# Mutating a minibinder against nucleoside 2-deoxyribosyltransferase

The target is a bacterial nucleoside 2-deoxyribosyltransferase.

Target sequence: MKAYLSGAMEFSRDEGAAWRETMTQWLDKHLGHTVYNPVVESEDLVKKYGAESYREWKKNDIHKYLDFMRICVDRDIDIVRNKMDYLICLWDESVLKGAGTHAEVTIAYECGKPVYLINKLPTIDLSGWIMACSTEIFSDFDALKICLNNQYSSDSSDKI

Starting binder: RVRIYSAEEIFGSPERREIWEAAERAAFERMDDATPAQRRLLREEGREYARIAAEHGRSLSPAELRAAFEAVREEGRRRIAAQ

Predicted starting complex, target first:
Amino acid sequence: MKAYLSGAMEFSRDEGAAWRETMTQWLDKHLGHTVYNPVVESEDLVKKYGAESYREWKKNDIHKYLDFMRICVDRDIDIVRNKMDYLICLWDESVLKGAGTHAEVTIAYECGKPVYLINKLPTIDLSGWIMACSTEIFSDFDALKICLNNQYSSDSSDKI
Amino acid sequence: RVRIYSAEEIFGSPERREIWEAAERAAFERMDDATPAQRRLLREEGREYARIAAEHGRSLSPAELRAAFEAVREEGRRRIAAQ
């Protein structure tokens, strides 16, 4: 099975790389699951399209910026719709500044794919829309790990 | 309809949570040197830890929870040795 690792990138200090790497190792070792890690995959797209300066293009070459951003958005949407089995989302303050994570959660829900939300906000501050799109909501990674171990016994990924 | 889960709700205390974390960390470390067949058995072991945590995590005493996880680990060692 393949997990999409959703959460803040643009407005997170490390683009959310650390938690995604930890979760990737855990999913591989404990479940035999693979991941789509948008942080790693964006680095490959940057190299492929020579887009190392794309953050500056937002200020000084908006057409180049939009062209590259459309490539990233189209890829991520295609993965969420067609090339993953479930979504894990870290929902923290950094997510509120952007729109990509909101869209990914909504698309996964619309496609009938499980959404496992780790919410770091007070419950009253979590959007009702995001709650409604979520299959299960967790306050921490330990609760998620226990749920995933109980949910995903002996799947086809163990057949490697 | 949406369920909200936390480690506090599952275990009822930090002590019980730490007992589970130690067992999970030990299993995680044993996988580093495991063959594919041994890794499959270690994943089954980890599923047993999660089942015990979900069903009994807050109802067993810390000592009972530790003993339950040790029994799972010991059975896992026997199964690996039989391969």

Every structure and binding outcome here comes from computation, not from experiment.

## 1. Arg17→Glu/Glu24→Ala

On the binder's second helix, Arg17 forms salt bridges with target Asp140 and Asp142, while Glu24 hydrogen-bonds to target Trp26 and His30. Do these mutations improve binding?

No, predicted binding is far worse, and the starting design remains the incumbent. No reliable pose emerges, but a glutamate facing two aspartates probably repels them, and alanine cannot replace Glu24's hydrogen bonds.

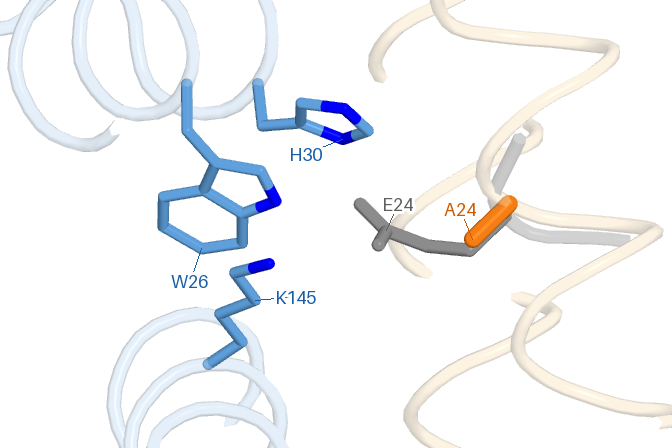
Glu24→Ala beside target Trp26, His30 and Lys145, with the old side chain gray, the new one orange and target residues blue. Only one of the repeated predictions is pictured each time, with dashes for its possible hydrogen bonds; a bond that most other predictions lack is treated as absent in the text.

## 2. Tyr5→Phe/Phe11→Tyr/Arg17→Gln/Arg43→Tyr

Binder Tyr5 lies against target Glu136 and Phe138, Phe11 touches target Ile146, and Arg17 holds the aspartates. On the third helix, Arg43 bonds to the target backbone at Asp28 and Lys29 and pairs with Asp158. What is changing all four likely to do to binding?

Likely diminish it greatly. The variant cannot be placed with confidence. Losing both arginines' salt bridges is a plausible cause.

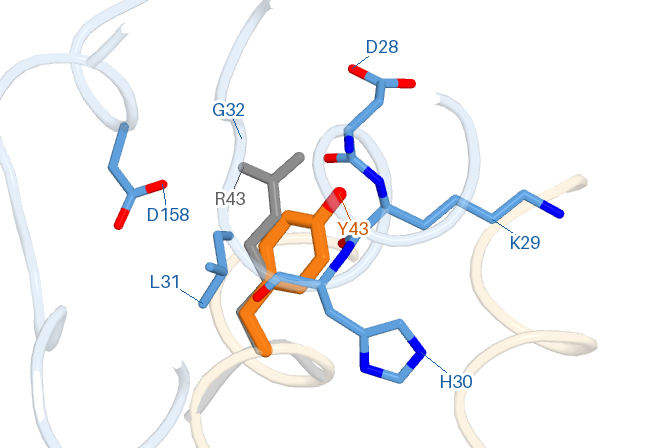
Arg43→Tyr, laid onto the earlier pose, near target Asp28, Lys29, His30 and Asp158.

## 3. Arg17→Lys/Trp20→Tyr

Binder Trp20, a turn beyond Arg17 and its salt bridges, rests against target Asp142, Lys145 and Ile146. Do two conservative swaps make a better binder?

No, a much worse one is predicted. Lys17 pairs only with target Asp142, and Tyr20 keeps only target Ile146. Charge and aromaticity alone seem insufficient without arginine's forked tip and tryptophan's broad ring.

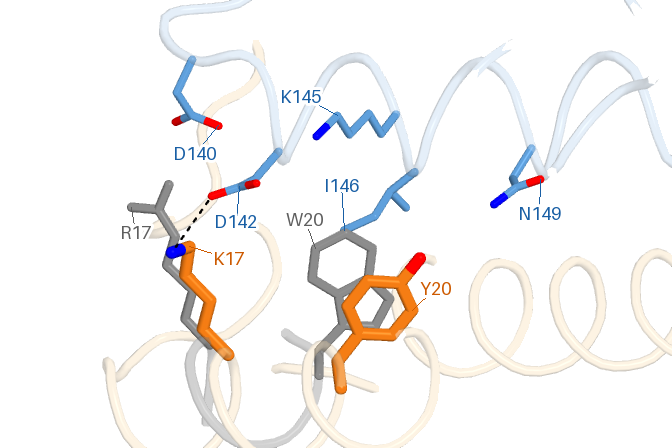
Trp20→Tyr and Arg17→Lys near target Asp140, Asp142, Lys145 and Ile146.

## 4. Ile10→Val/Glu21→Gln/Gly46→Trp/Ala50→Arg

Binder Ile10 and Ala50 both touch target Ile146, Glu21 sits near target Asp142, and Gly46 grazes target Asn149. Following these mutations, how does the binder compare with the incumbent?

It is predicted to bind far worse, with no dependable pose. Bulky side chains at positions 46 and 50 may leave the binder's third helix no room to approach.

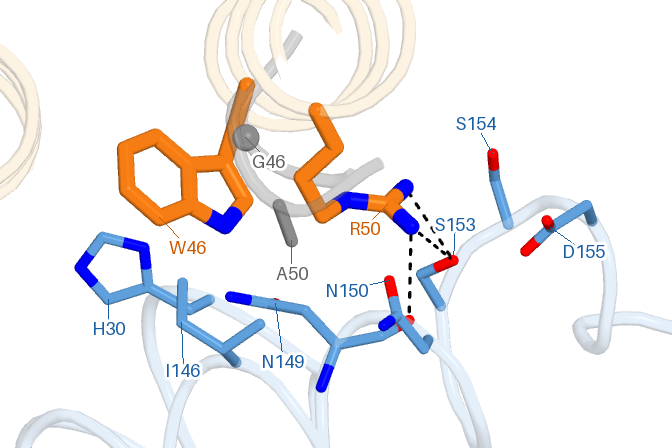
Ala50→Arg and Gly46→Trp near target His30, Ile146, Asn149 and Asn150.

## 5. Arg3→Val/Arg17→Leu

Arg3, in the binder's strand, pairs backbone to backbone with target Ile137, while Arg17 bridges the target aspartates. Do hydrophobic replacements disrupt association?

Yes, modelled association weakens. Val3 only brushes target Ile137, and Leu17 hardly reaches target Asp142. The missing salt bridges and looser strand pairing could both contribute.

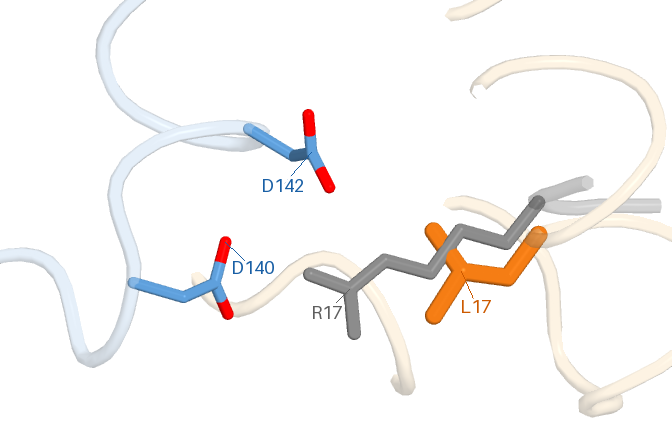
Arg17→Leu beside target Asp140 and Asp142.

## 6. Glu24→Arg/Met31→Arg

Binder Glu24 bonds to target Trp26 and His30, and Met31, farther along the same helix, leans on target Lys29 and His30. Do two arginines improve binding?

No, computed binding falls sharply, and the pose is uncertain. Arginine cannot accept hydrogen bonds as glutamate does, and extra positive charge may sit poorly near target Lys29.

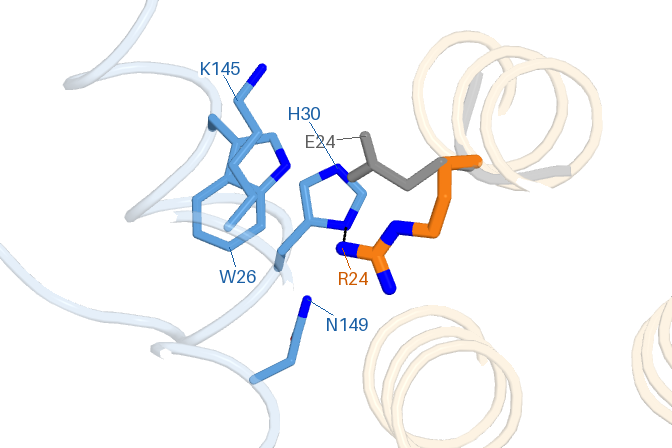
Glu24→Arg near target Trp26, His30, Lys145 and Asn149.

## 7. Glu21→Arg/Phe28→Tyr

Binder Glu21 lies close to target Asp142, and Phe28 covers target Gln25, Trp26, Lys29 and His30. What is this pair likely to do to binding?

Likely enhance it, and both mutations enter the incumbent. Arg21 forms a salt bridge with target Asp142, while Tyr28 keeps contact with target Lys29 and His30. Turning repulsion into attraction is the likeliest explanation, although neither mutation is tested alone.

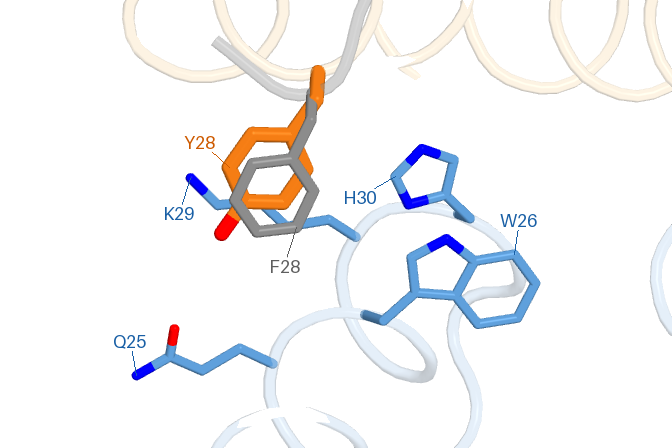
Phe28→Tyr against target Gln25, Trp26, Lys29 and His30.

## 8. Arg3→Leu/Ile4→Lys/Ile10→Ala/Glu24→Arg

Binder Arg3 and Ile4 meet target Ile137, Ile10 touches target Ala143 and Ile146, and Glu24 bonds to target Trp26. Does this set make a better binder?

No, the prediction is a far worse one, without a trustworthy pose. It probably sacrifices hydrophobic packing along with the hydrogen-bond acceptor at position 24.

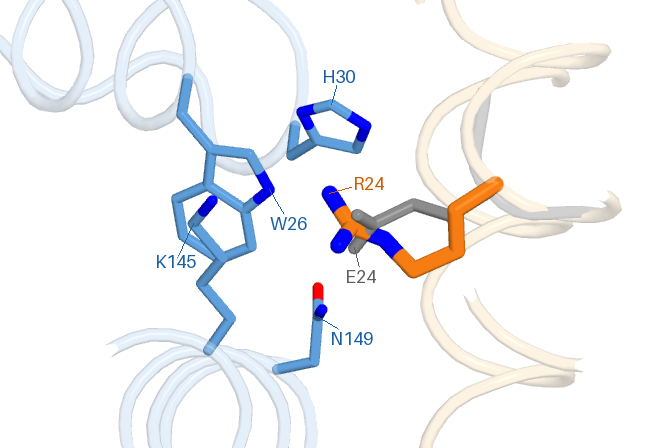
Glu24→Arg with target Trp26, His30, Lys145 and Asn149.

## 9. Ile4→Pro/Ser6→Tyr/Arg17→Val/Tyr28→Trp

Binder Ile4 touches target Ile137, Ser6 skims target Ser139, Arg17 holds the aspartates, and Tyr28 rests on target Lys29 and His30. With all four changed, how does the binder compare with the incumbent?

It is expected to bind much worse. The new aromatics add packing, but Val17 loses touch with the target, and binder Arg3 and Tyr5 lose their backbone bonds to target Ile137. Proline may distort the strand, compounding the lost salt bridges.

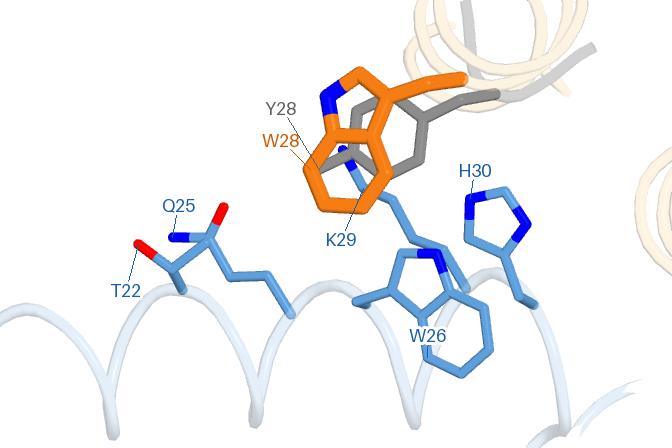
Tyr28→Trp near target Gln25, Trp26, Lys29 and His30.

## 10. Tyr5→Gln/Arg43→Asp/Gly46→Leu/Arg51→Lys

Binder Tyr5 pairs with the target strand, Arg43 bonds to target Asp28 and Lys29, Gly46 grazes target Asn149, and Arg51's backbone bonds to target Asn150. Do these mutations disrupt association?

Yes, severely, in the prediction. Gln5 and Lys51 preserve their backbone bonds and Leu46 meets target His30, but Asp43 loses the arginine's hydrogen bonds. A short acid probably suits those backbone oxygens poorly.

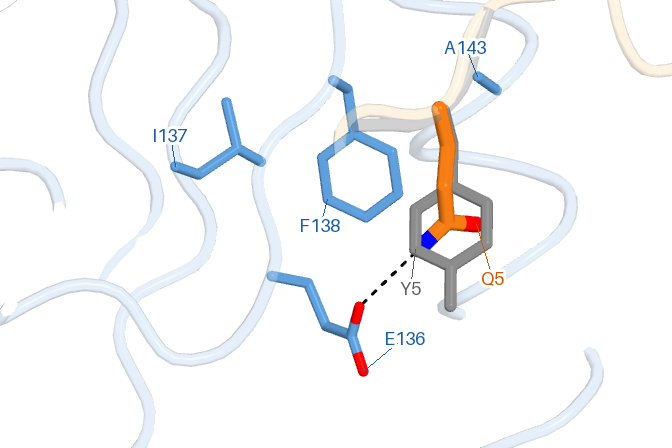
Tyr5→Gln beside target Glu136, Ile137 and Phe138.

## 11. Tyr5→Val/Ala7→Ser/Gly46→Ala/Ala63→Glu

Binder Tyr5 lies on target Glu136 and Phe138, and Ala7, on the first helix, bonds through its backbone to target Asp140. Gly46 scarcely meets the target, and Ala63 makes no lasting contact. What are these mutations likely to do to binding?

Likely strengthen it, and all four carry forward. Ser7 adds a side-chain hydrogen bond to target Asp140, strand-friendly Val5 keeps the backbone pairing, and binder Arg3 gains a salt bridge with target Glu136. These polar contacts may explain the gain, but no single mutation can claim it.

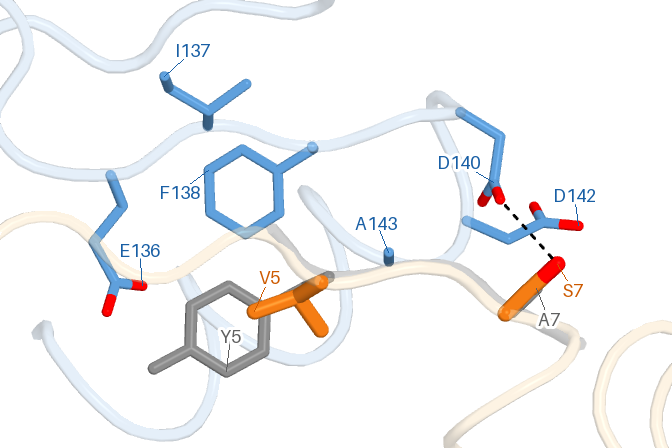
Tyr5→Val and Ala7→Ser near target Glu136, Ile137, Phe138 and Asp140.

## 12. Val2→Asn/Ser6→Tyr/Glu24→His/Arg40→Glu

Binder Val2 touches target Ile137, Glu24 bonds to target Trp26 and His30, and Ser6 and Arg40 make glancing contacts. Does this combination improve binding?

No, predicted binding is much poorer. Asn2 and Tyr6 find new hydrogen bonds, but His24 loses the one to target His30, and binder Ser7's backbone bond moves from target Asp140 to Ser139. The new contacts apparently fail to compensate.

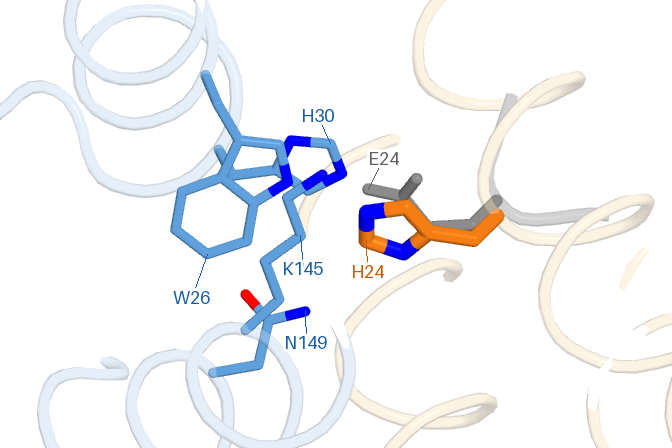
Glu24→His near target Trp26, His30, Lys145 and Asn149.

## 13. Ile10→Thr/Arg17→Asp

Binder Ile10 sits against target Ala143 and Ile146, and Arg17 pairs with target Asp140 and Asp142. Do these swaps make a better binder?

No, a far worse one is expected, and no convincing pose appears. Aspartate probably repels the acidic patch, while threonine brings a hydroxyl into a hydrophobic contact.

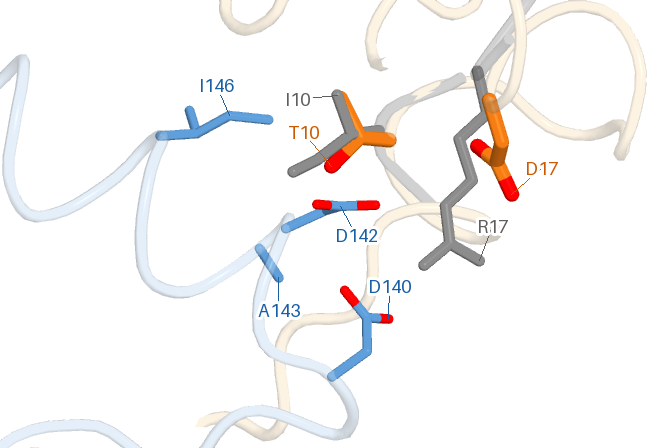
Arg17→Asp and Ile10→Thr near target Asp140, Asp142, Ala143 and Ile146.

## 14. Tyr28→Glu/Met31→Arg

Binder Tyr28 now bonds to target Gln25 and covers Trp26, Lys29 and His30, while binder Met31 touches target Lys29. After both mutations, how does the binder compare with the incumbent?

Its modelled binding is far weaker. Arg31 bonds to the backbone of target Lys29, but Glu28 only skims the patch, and binder Arg3 and Arg17 each lose a salt bridge. Removing the ring may unsettle the wider interface.

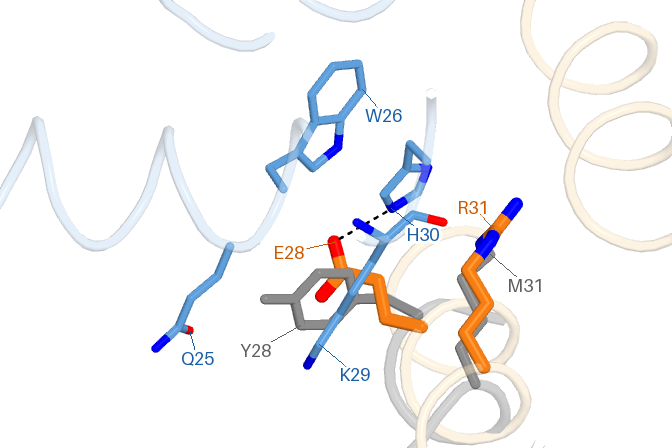
Tyr28→Glu and Met31→Arg beside target Gln25, Trp26, Lys29 and His30.

## 15. Arg40→Gln/Ala46→Ser

On the binder's third helix, Arg40 brushes target Lys159, and Ala46 grazes target His30 and Asn149. Does this pair disrupt association?

No, predicted association is about the same, so the incumbent stays. Gln40 makes no steady contact, and Ser46 hydrogen-bonds to target His30 and Asn149. Binder Glu24 loses its bond to target Trp26, so gains and losses may cancel.

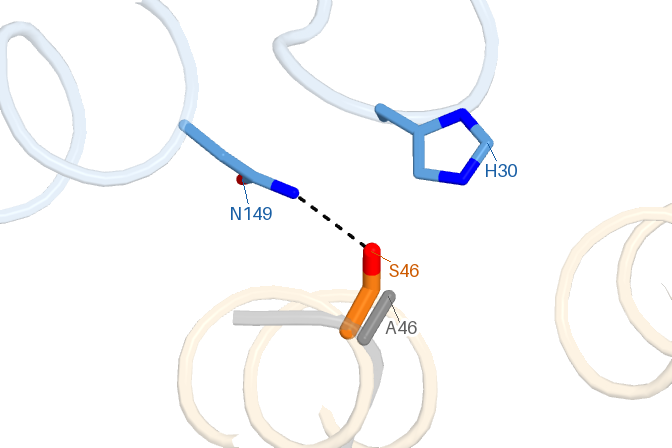
Ala46→Ser with target His30 and Asn149.

## 16. Phe11→Leu/Arg17→Lys/Glu24→Asp/Arg43→Met

Binder Phe11 touches target Ile146, Arg17 holds both aspartates, Glu24 bonds to target Trp26 and His30, and Arg43 engages target Asp28, Lys29 and Asp158. Do these replacements improve binding?

No, computed binding drops steeply. Leu11 hardly reaches its partner, Lys17 keeps only target Asp142, Asp24 keeps only target His30, and Met43 packs without polar bonds. Several partial losses probably add up.

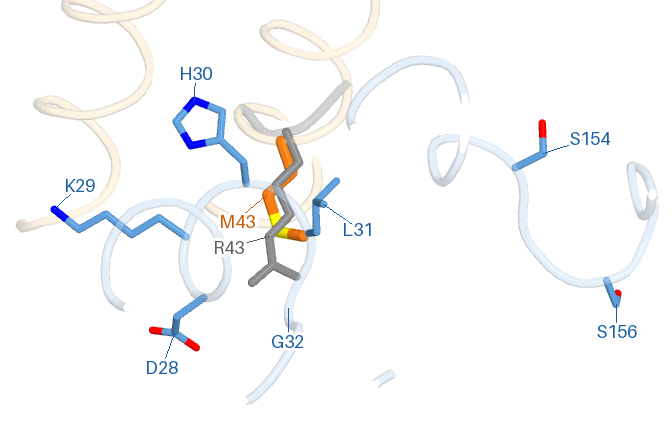
Arg43→Met near target Asp28, Lys29, His30 and Leu31.

## 17. Ser6→Gln/Ala54→His

Ser6, in a binder loop, lightly touches target Ser139, Asp140 and Ala143, while binder Ala54 grazes target Ile146 and Asn150. What is enlarging both likely to do to binding?

Likely weaken it greatly. His54 rests against target Ile146, and binder Ser7's backbone bond moves from target Asp140 to Ser139. Added bulk may shift the binder, though the contacts do not clearly explain so large a loss.

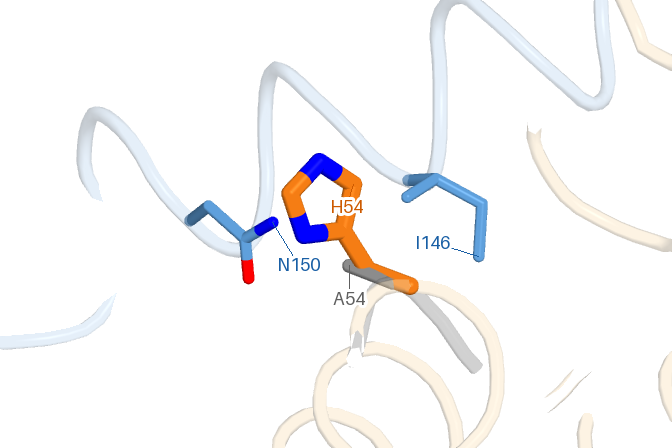
Ala54→His beside target Ile146 and Asn150.

## What this target wants

The best design is variant 11, predicted to bind far better than the start. It carries Tyr5→Val/Ala7→Ser/Glu21→Arg/Phe28→Tyr/Gly46→Ala/Ala63→Glu.

Final binder: RVRIVSSEEIFGSPERREIWRAAERAAYERMDDATPAQRRLLREEAREYARIAAEHGRSLSPEELRAAFEAVREEGRRRIAAQ

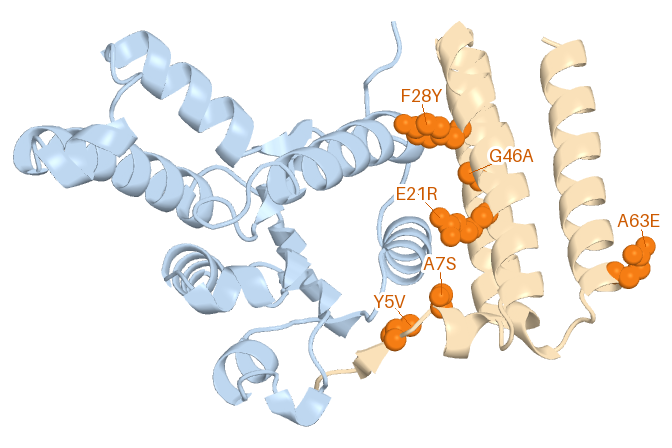
The final complex, with the target pale blue, the binder pale orange and the mutated side chains as orange spheres.

Every variant combines mutations, so individual preferences are inferences. The predictions favor a binder strand whose positions 3 and 5 pair with the backbone of target Ile137 and Ser139. Facing target Asp140 and Asp142, they favor arginines at binder positions 17 and 21 and serine at 7.

They also favor hydrophobic binder residues Ile10, Phe11, Trp20 and Ala50 around target Ile146. Along the target helix bearing Trp26, Lys29 and His30, the preferred partners are glutamate at 24, an aromatic ring at 28, methionine at 31 and arginine at 43.

The changes to avoid, on these predictions, are replacing binder Arg17 or Glu24 even conservatively, putting proline in the strand, and adding bulk at binder positions 6, 46, 50 or 54.